# Design review: a minibinder for a BolA family transcriptional regulator

Target, a BolA family transcriptional regulator: MTPETVQQIIEQGLPGSHVEVQGDGSKFEAHVVSTEFAGMNTLKRHQKVYALIGEHIASGAIHALTIKAYTPDESGAQ

Starting binder, 82 residues: SISRKEAIRITVEIMPILNAIEDDEIVKEIADDAYDLVKEEFSKRNKKLFVRLFEKDVKSRKLSKKRLRIYKRLIKRVKKLI

Predicted complex (target, then binder):
């Protein structure tokens, strides 16, 4: 599993989002900016992203995923 | 309140999310959000179920001292609601 593939999976499931993924092929950190997170707490945001990638965590293709999920306002995009 | 089936689904769903995250500060935030959800939406019976399932999951894992402290705090807080 590559950071680019993780990014594509998240982007396809959150159209209009800005996604940046870093990782070593096993452990990943994803920064996800989307208007869809508005009104959601941290758990709900994680549930939403996890729904997109959970099968890859279950299979072991992703060992660990740190998600930093923001709205555009929260990311400083103004 | 939510049904027993839905409470089981939510509880079982939260465990892998928490355990996949390396950043303890994010885990603390999610644990606090999980507490609020359980407090507001789970019946007394479903709160007991949450504690039983979560304790079982925690016991099955090798956890850092800090992570264990976060999870034990969540369990303790939910127990106080019962």
């Amino acid at each position: 599993m590559t950071p680019e593939t993780v990014q594509q999976i998240i982007e396809q499931g959150l159209p209009g989002s800005h996604v940046e993924v870093q990782g070593d092929g096993s452990k990943f950190e994803a920064h996800v900016v989307s208007t869809e997170f508005a009104g959601m707490n941290t758990l709900k945001r994680h549930q939403k992203v996890y729904a997109l990638i959970g099968e890859h965590i279950a299979s072991g293709a992703i060992h660990a995923l740190t998600i930093k999920a923001y709205t555009p306002d929260e990311s400083g995009a103004q | 309140s939510i049904s027993r089936k839905e409470a089981i689904r939510i509880t079982v769903e939260i465990m892998p999310i928490l355990n996949a995250i390396e950043d303890d500060e994010i885990v603390k935030e999610i644990a606090d959000d999980a507490y609020d959800l359980v407090k507001e939406e789970f019946s007394k019976r479903n709160k007991k179920l949450f504690v039983r399932l979560f304790e079982k999951d925690v016991k099955s894992r090798k956890l850092s001292k800090k992570r264990l402290r976060i999870y034990k705090r969540l369990i303790k807080r939910v127990k106080k609601l019962i």

The target site has a helical face carrying Thr42, Leu43, His46, Gln47 and Tyr50, beside a strand running from Ala64 to Lys68. The binder's first helix sets Ile17 against that face and hydrogen-bonds to the strand through the backbone of Ala20. Its second helix brings Glu29, Ile30 and Asp33 to the area around target Thr42 and Leu43.

All structures and binding outcomes here are computed predictions, not measurements. Each variant is made from, and compared with, the best design so far, called the incumbent.

## Threonine in place of Glu13, valine in place of Ile14, tryptophan in place of Ile26 and Ile30

Per the model, these swaps probably impair recognition of the target severely. In the incumbent, Glu13 hydrogen-bonds to target Gln47, while the isoleucines cover target Thr42, Leu43, His46 and Lys68. The variant has no reliable placement. Two bulky tryptophans may crowd the interface, but no swap can be blamed individually.

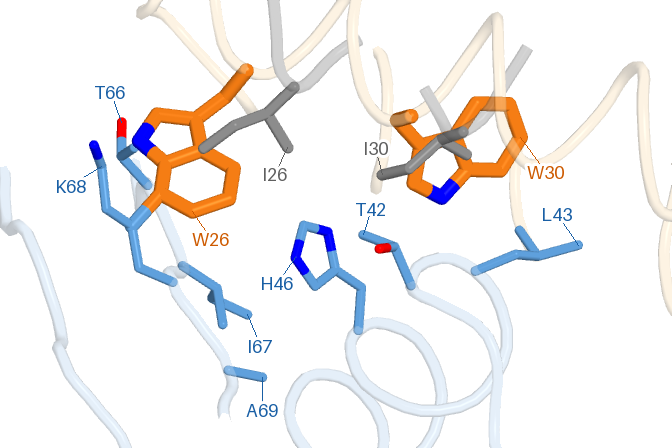
Tryptophan in place of binder Ile26 and Ile30 near target Leu43, His46 and Lys68, with old side chains gray, new ones orange and target residues blue. The close-ups each come from a single predicted structure, whose polar contacts are dashed; the text counts only contacts that most of the models share.

## Aspartate in place of Glu13, tyrosine in place of Ile17, glycine in place of Asp33, alanine in place of Leu37

This variant is predicted to be a far weaker binder than the incumbent. Binder Ile17 normally nestles among target His46, Gln47 and Tyr50, and binder Asp33 hydrogen-bonds to the backbone of target Thr42 and Leu43. Tyrosine may fit poorly, and glycine cannot supply those bonds, but no dependable complex emerges to confirm either explanation.

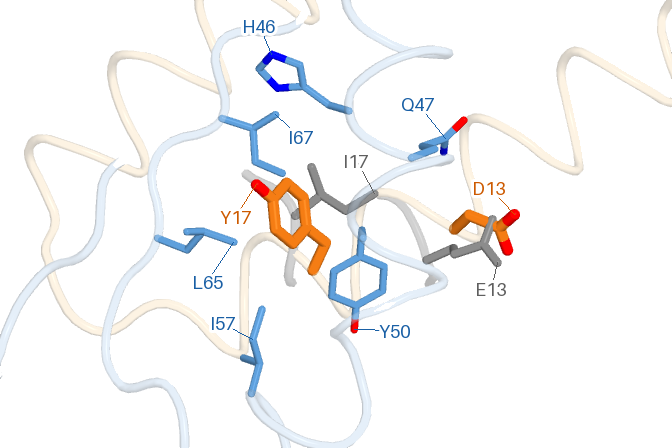
Tyrosine in place of binder Ile17 and aspartate in place of Glu13, near target His46, Gln47 and Tyr50.

## Valine in place of Ala20, leucine in place of Ile21, serine in place of Asp33, arginine in place of Ala34

Relative to the incumbent, these swaps greatly weaken the predicted association, leaving the binder's position uncertain. Beforehand, binder Ile21 rests on target His46 and binder Ala34 grazes target Leu43. Arginine may suit that hydrophobic neighbor badly, and serine may be too short to replace the hydrogen bonds of binder Asp33.

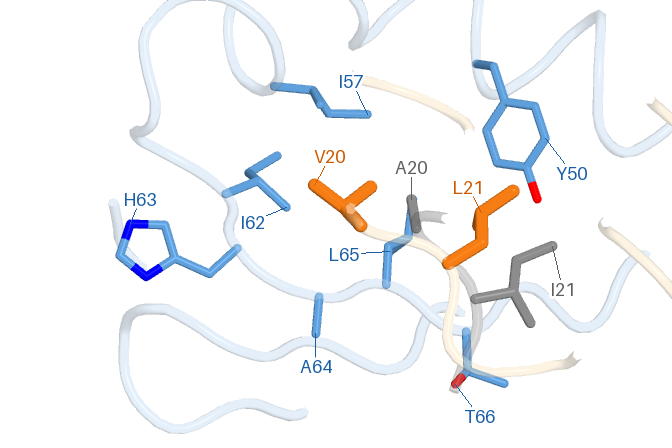
Valine in place of binder Ala20 and leucine in place of Ile21, near target Tyr50, Ile57 and Leu65.

## Arginine in place of Ile14 and Glu29, leucine in place of Ile30, asparagine in place of Asp33

Per the model, this set probably does severe harm to recognition. All four original residues touch target Thr42 or Leu43, and the variant finds no convincing fit. The target helix begins here, and such helix ends generally favor nearby negative charge, so losing two acids may contribute.

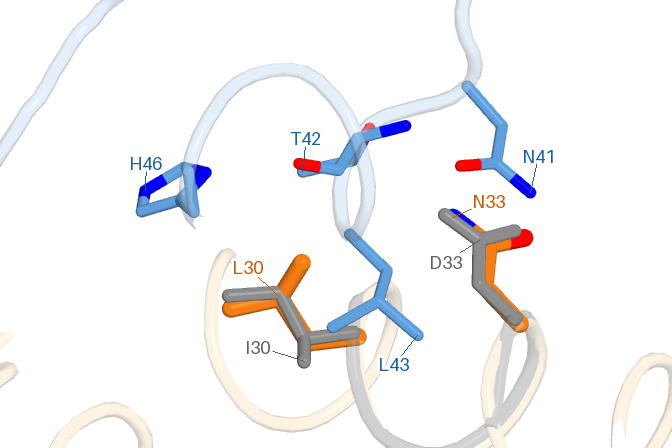
Asparagine in place of binder Asp33 and leucine in place of Ile30, overlaid on the incumbent's pose near target Thr42 and Leu43.

## Arginine in place of Ile30

The arginine variant is expected to bind far more weakly than the incumbent. Binder Ile30 lies against target Thr42, Leu43 and His46, and this swap alone leaves the complex unresolved. A long, charged side chain probably cannot stand in for compact hydrophobic packing here. The starting design remains the incumbent.

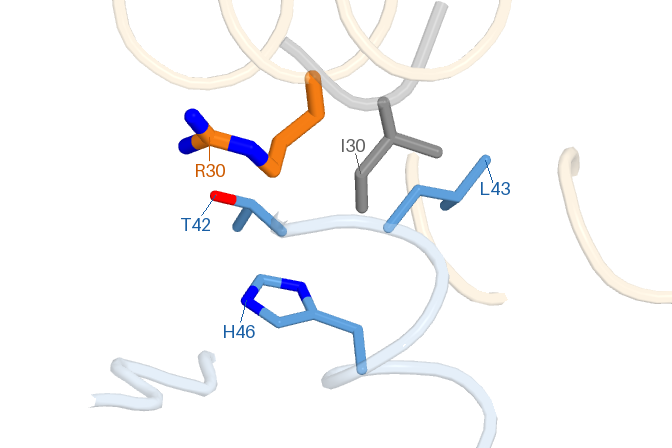
Arginine in place of binder Ile30, beside target Thr42, Leu43 and His46.

## Methionine in place of Pro16

Relative to the incumbent, this swap strengthens the modelled association and is carried forward. Proline only brushes target Tyr50, and methionine holds no steady contact, so direct packing does not explain the gain. Removing proline may regularize the binder's first helix, where Glu13 now packs against target Gln47.

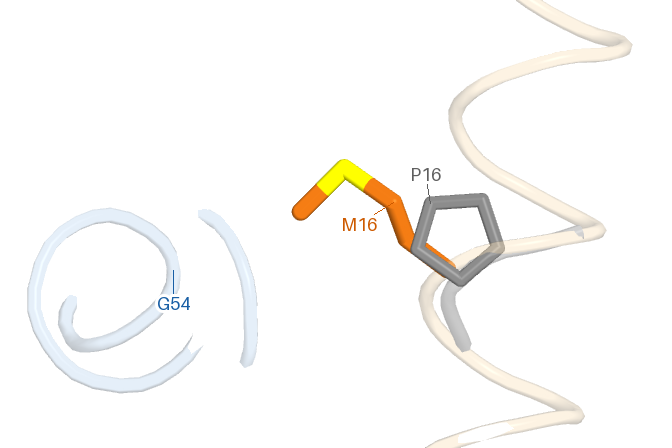
Methionine in place of binder Pro16, with target Gly54.

## Valine in place of Ala20, phenylalanine in place of Ile26

Per the model, this pair probably impairs recognition. Valine touches target Tyr50, Ile57 and Ala64, and phenylalanine spreads beyond target Lys68 to His46, Thr66 and Ile67. However, the backbone hydrogen bond from binder position 20 to target Leu65 disappears. The combined bulk may hold the backbones apart, though neither swap is isolated.

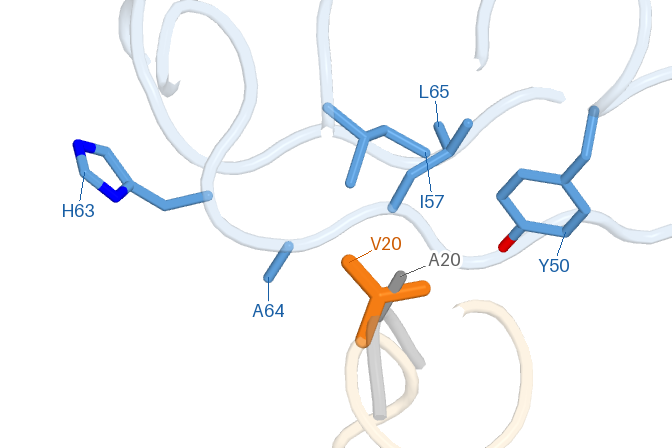
Valine in place of binder Ala20, near target Tyr50, Ile57, Ala64 and Leu65.

## Isoleucine in place of Ala20, valine in place of Ala34

This variant is predicted to be a stronger binder than the incumbent, and both swaps are kept. Binder Ile20 retains contact with target Ile57 and the backbone bond to Leu65, while adding target His63 and Ala64. Binder Val34 settles against target Leu43, which alanine only skimmed.

Better hydrophobic filling at either position could explain the gain. Elsewhere, binder Glu13 picks up target Tyr50, while binder Ile14 and Ile26 lose their packing on target Leu43 and Lys68, respectively.

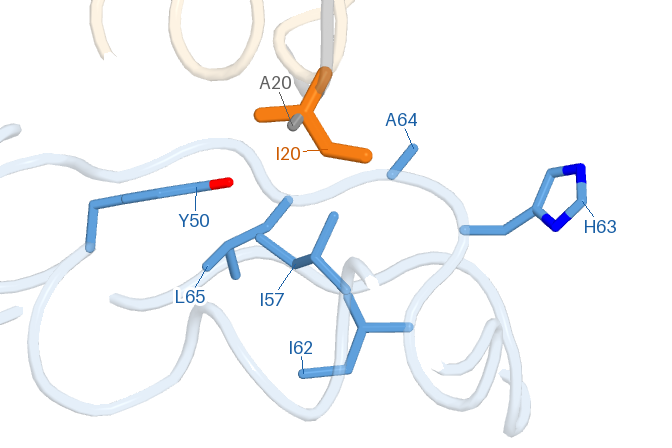
Isoleucine in place of binder Ala20, near target Ile57, His63, Ala64 and Leu65.

## Glycine in place of Ile20, aspartate in place of Glu22, tyrosine in place of Glu29, methionine in place of Ile30

Relative to the incumbent, these swaps sharply weaken the computed association. Binder positions 20 and 22 disengage, giving up the backbone bond to target Leu65 and a salt bridge to target Lys27. The binder docks differently, with its Tyr29 on target Tyr50, Ile57, Ala64 and Leu65. That new packing apparently cannot compensate.

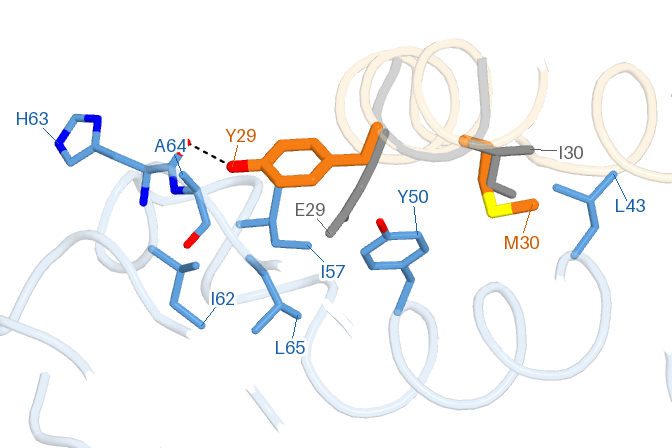
Tyrosine in place of binder Glu29 and methionine in place of Ile30 near target Leu43, Tyr50 and Ile57, with the old binder overlaid on the new pose.

## Leucine in place of Ile17, tryptophan in place of Ile20, glutamine in place of Asp23, serine in place of Glu29

Per the model, these swaps probably impair recognition. Binder Trp20 reaches target Ile53 and Ile67 but lacks the backbone bond to Leu65, and binder Leu17 loses target Gln47. Binder Glu13 and Met16 both leave target Tyr50, which they touch in the incumbent. These losses seem the likelier cause, since serine preserves the hydrogen bond to target Thr42 and glutamine firms up contact with target Thr66.

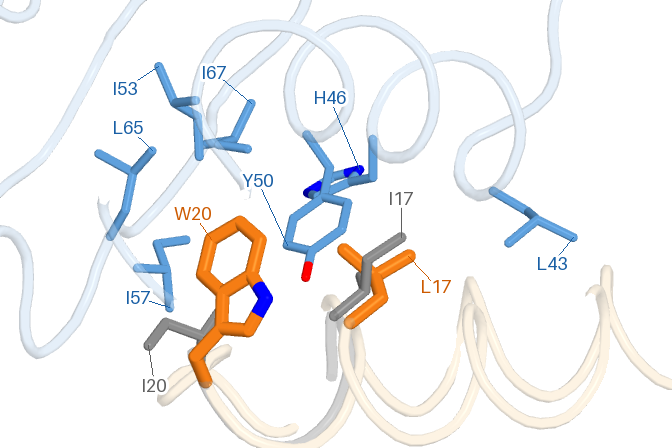
Tryptophan in place of binder Ile20 and leucine in place of Ile17, near target His46, Tyr50 and Ile53.

## Serine in place of Ile17, phenylalanine in place of Asp33

This variant is predicted to bind far more weakly than the incumbent, and it cannot be placed with confidence. Serine offers little surface to target His46 and Tyr50, while phenylalanine cannot reproduce aspartate's hydrogen bonds to the target backbone. Either mismatch could be responsible.

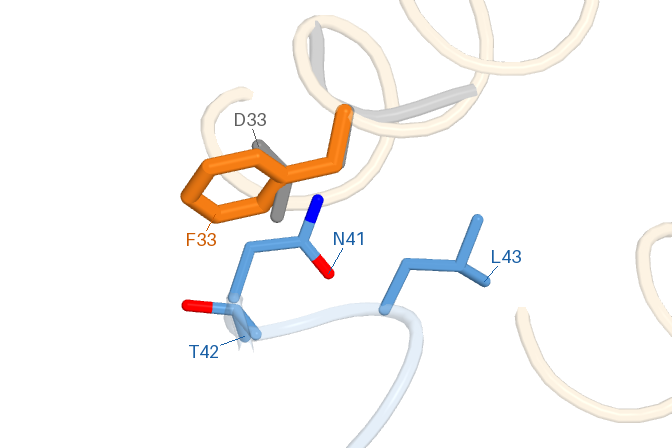
Phenylalanine in place of binder Asp33, overlaid on the incumbent's pose near target Asn41, Thr42 and Leu43.

## Serine in place of Glu13

Relative to the incumbent, this swap weakens the predicted association. Glutamate hydrogen-bonds to target Gln47 and leans on Tyr50, whereas serine holds neither, probably for lack of reach. Binder Ile17 also loses target His46, and new contacts with target Thr66 and Lys68 do not make up the difference.

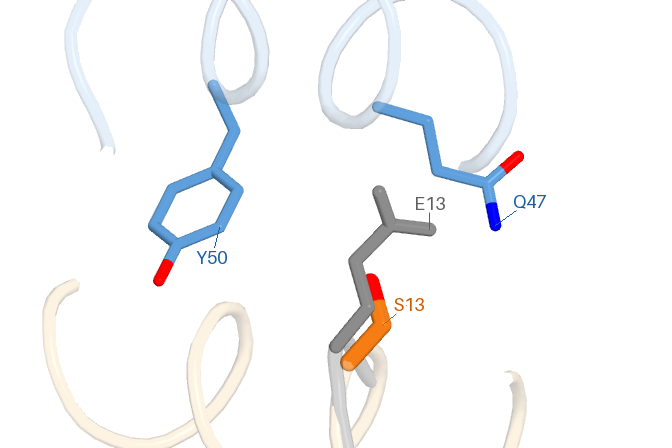
Serine in place of binder Glu13, with target Gln47 and Tyr50.

## Leucine in place of Glu22 and Asp23, arginine in place of Glu29, glutamate in place of Leu37

Per the model, this combination probably impairs recognition greatly, and no trustworthy arrangement appears. Leucine in the binder's loop cannot form the salt bridge to target Lys27, and glutamate brings charge where binder Leu37 meets hydrophobic target Leu43. Both are plausible costs.

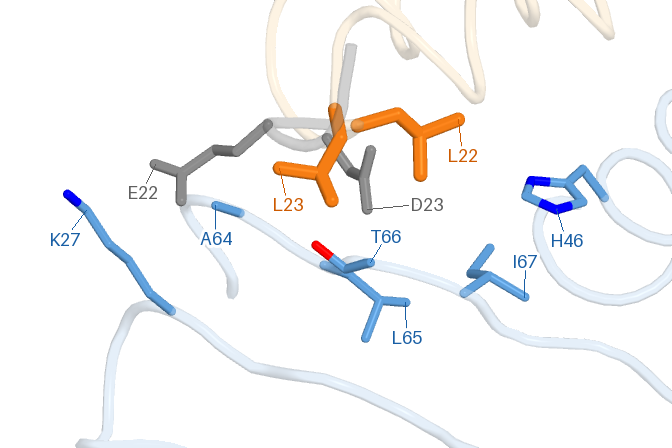
Leucine in place of binder Glu22 and Asp23, near target Lys27, Ala64 and Thr66.

## Leucine in place of Ile10, alanine in place of Met16, serine in place of Ile21, glutamate in place of Lys66

This variant is predicted to be a far stronger binder than the incumbent, and all four swaps are carried forward. Binder Ala16 maintains packing on target Tyr50, binder Leu10 just reaches target Gln47, and binder Glu66, in the fourth helix, has no steady target contact. Binder Ser21 gives up target His46 and lightly touches Leu65 and Thr66.

Nearby, binder Glu22 gains a backbone hydrogen bond to target Thr66, and binder Ile26 regains target Lys68, although some packing on target His63 and Thr42 is lost. A smaller residue at 21 may let the loop settle along the strand, but the credit cannot be apportioned.

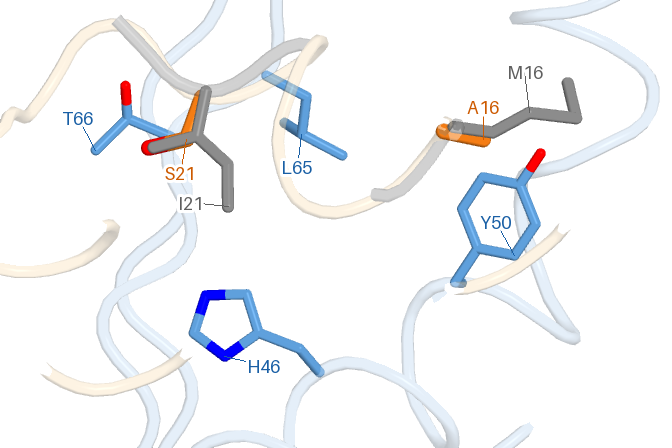
Serine in place of binder Ile21 and alanine in place of Met16, near target His46, Tyr50, Leu65 and Thr66.

## Valine in place of Ile20 and Leu37

Relative to the incumbent, these swaps leave the modelled association about the same and are not adopted. Binder Val37 mostly withdraws from target Leu43, while binder Val20 keeps target Ile57, Ala64 and Leu65, backbone bond included. Valine's earlier loss of that bond therefore probably reflects its context.

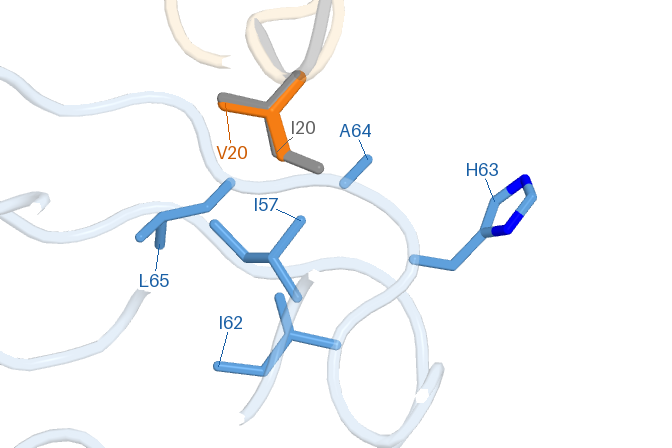
Valine in place of binder Ile20, near target Ile57, Ala64 and Leu65.

## Arginine in place of Glu29, phenylalanine in place of Leu37

Per the model, this pair probably leaves recognition intact, and the incumbent stays. Arginine rests on target Thr42 without glutamate's hydrogen bond, and phenylalanine makes only glancing contact with target Leu43. Both original interactions appear dispensable in this background.

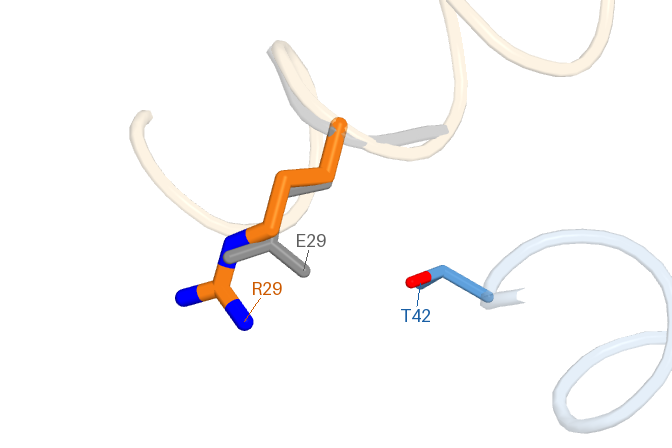
Arginine in place of binder Glu29, beside target Thr42.

## Glutamine in place of Ser21, glutamate in place of Ile26 and Val34, leucine in place of Ile30

This variant is expected to be a far weaker binder than the incumbent. The binder shifts, its Gln21 hydrogen-bonding to the backbone of target Ile67 and its Ile20 leaving target Ala64. Binder Leu30 still meets target His46, but the glutamates scarcely engage target Lys68 and Leu43. Trading hydrophobic packing for charge may be the main cost.

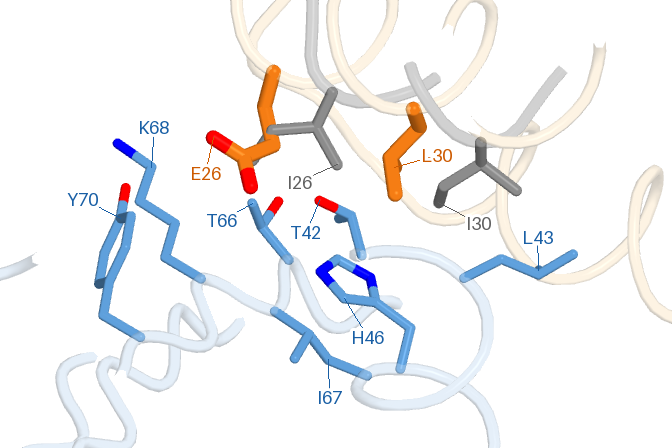
Glutamate in place of binder Ile26 and leucine in place of Ile30, near target Thr42, His46 and Lys68.

## The resulting design

Best design overall: SISRKEAIRLTVEIMAILNISEDDEIVKEIADDVYDLVKEEFSKRNKKLFVRLFEKDVKSRKLSKERLRIYKRLIKRVKKLI

This binder differs from the start by Leu10, Ala16, Ile20, Ser21, Val34 and Glu66. Its predicted binding is far better, and its interface is modelled with confidence.

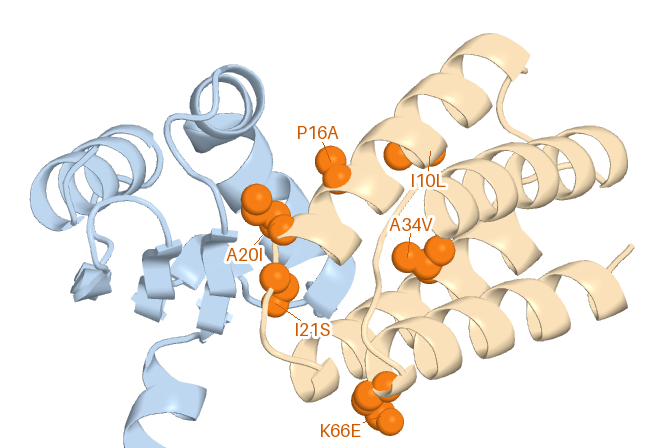
The final complex, with the target pale blue, the binder pale orange and side chains that differ from the start as orange spheres.

## What this target wants

On the binder's first helix, the predictions favor glutamate at 13 to reach target Gln47, and isoleucine at 17 against target His46, Gln47 and Tyr50. Position 16 does well with a helix-friendly residue such as alanine or methionine. Position 20 suits isoleucine or valine, packed on target Ile57 and Ala64 with the backbone bond to Leu65 preserved. The best loop pairs a small Ser21 with Glu22, which engages target Lys27 and Thr66.

On the second helix, they favor aliphatic side chains at 26, 30 and 34, facing target Lys68, His46 and Leu43, and aspartate at 33 for the backbone of target Thr42 and Leu43. Binder positions 29 and 37 look more permissive. Only positions 13, 16 and 30 are tested singly, so the other preferences are less certain.

The predictions argue against serine at 13, proline at 16 and arginine at 30. More tentatively, they disfavor new charges facing target Leu43, and bulk that adds packing at the expense of the backbone bond to target Leu65.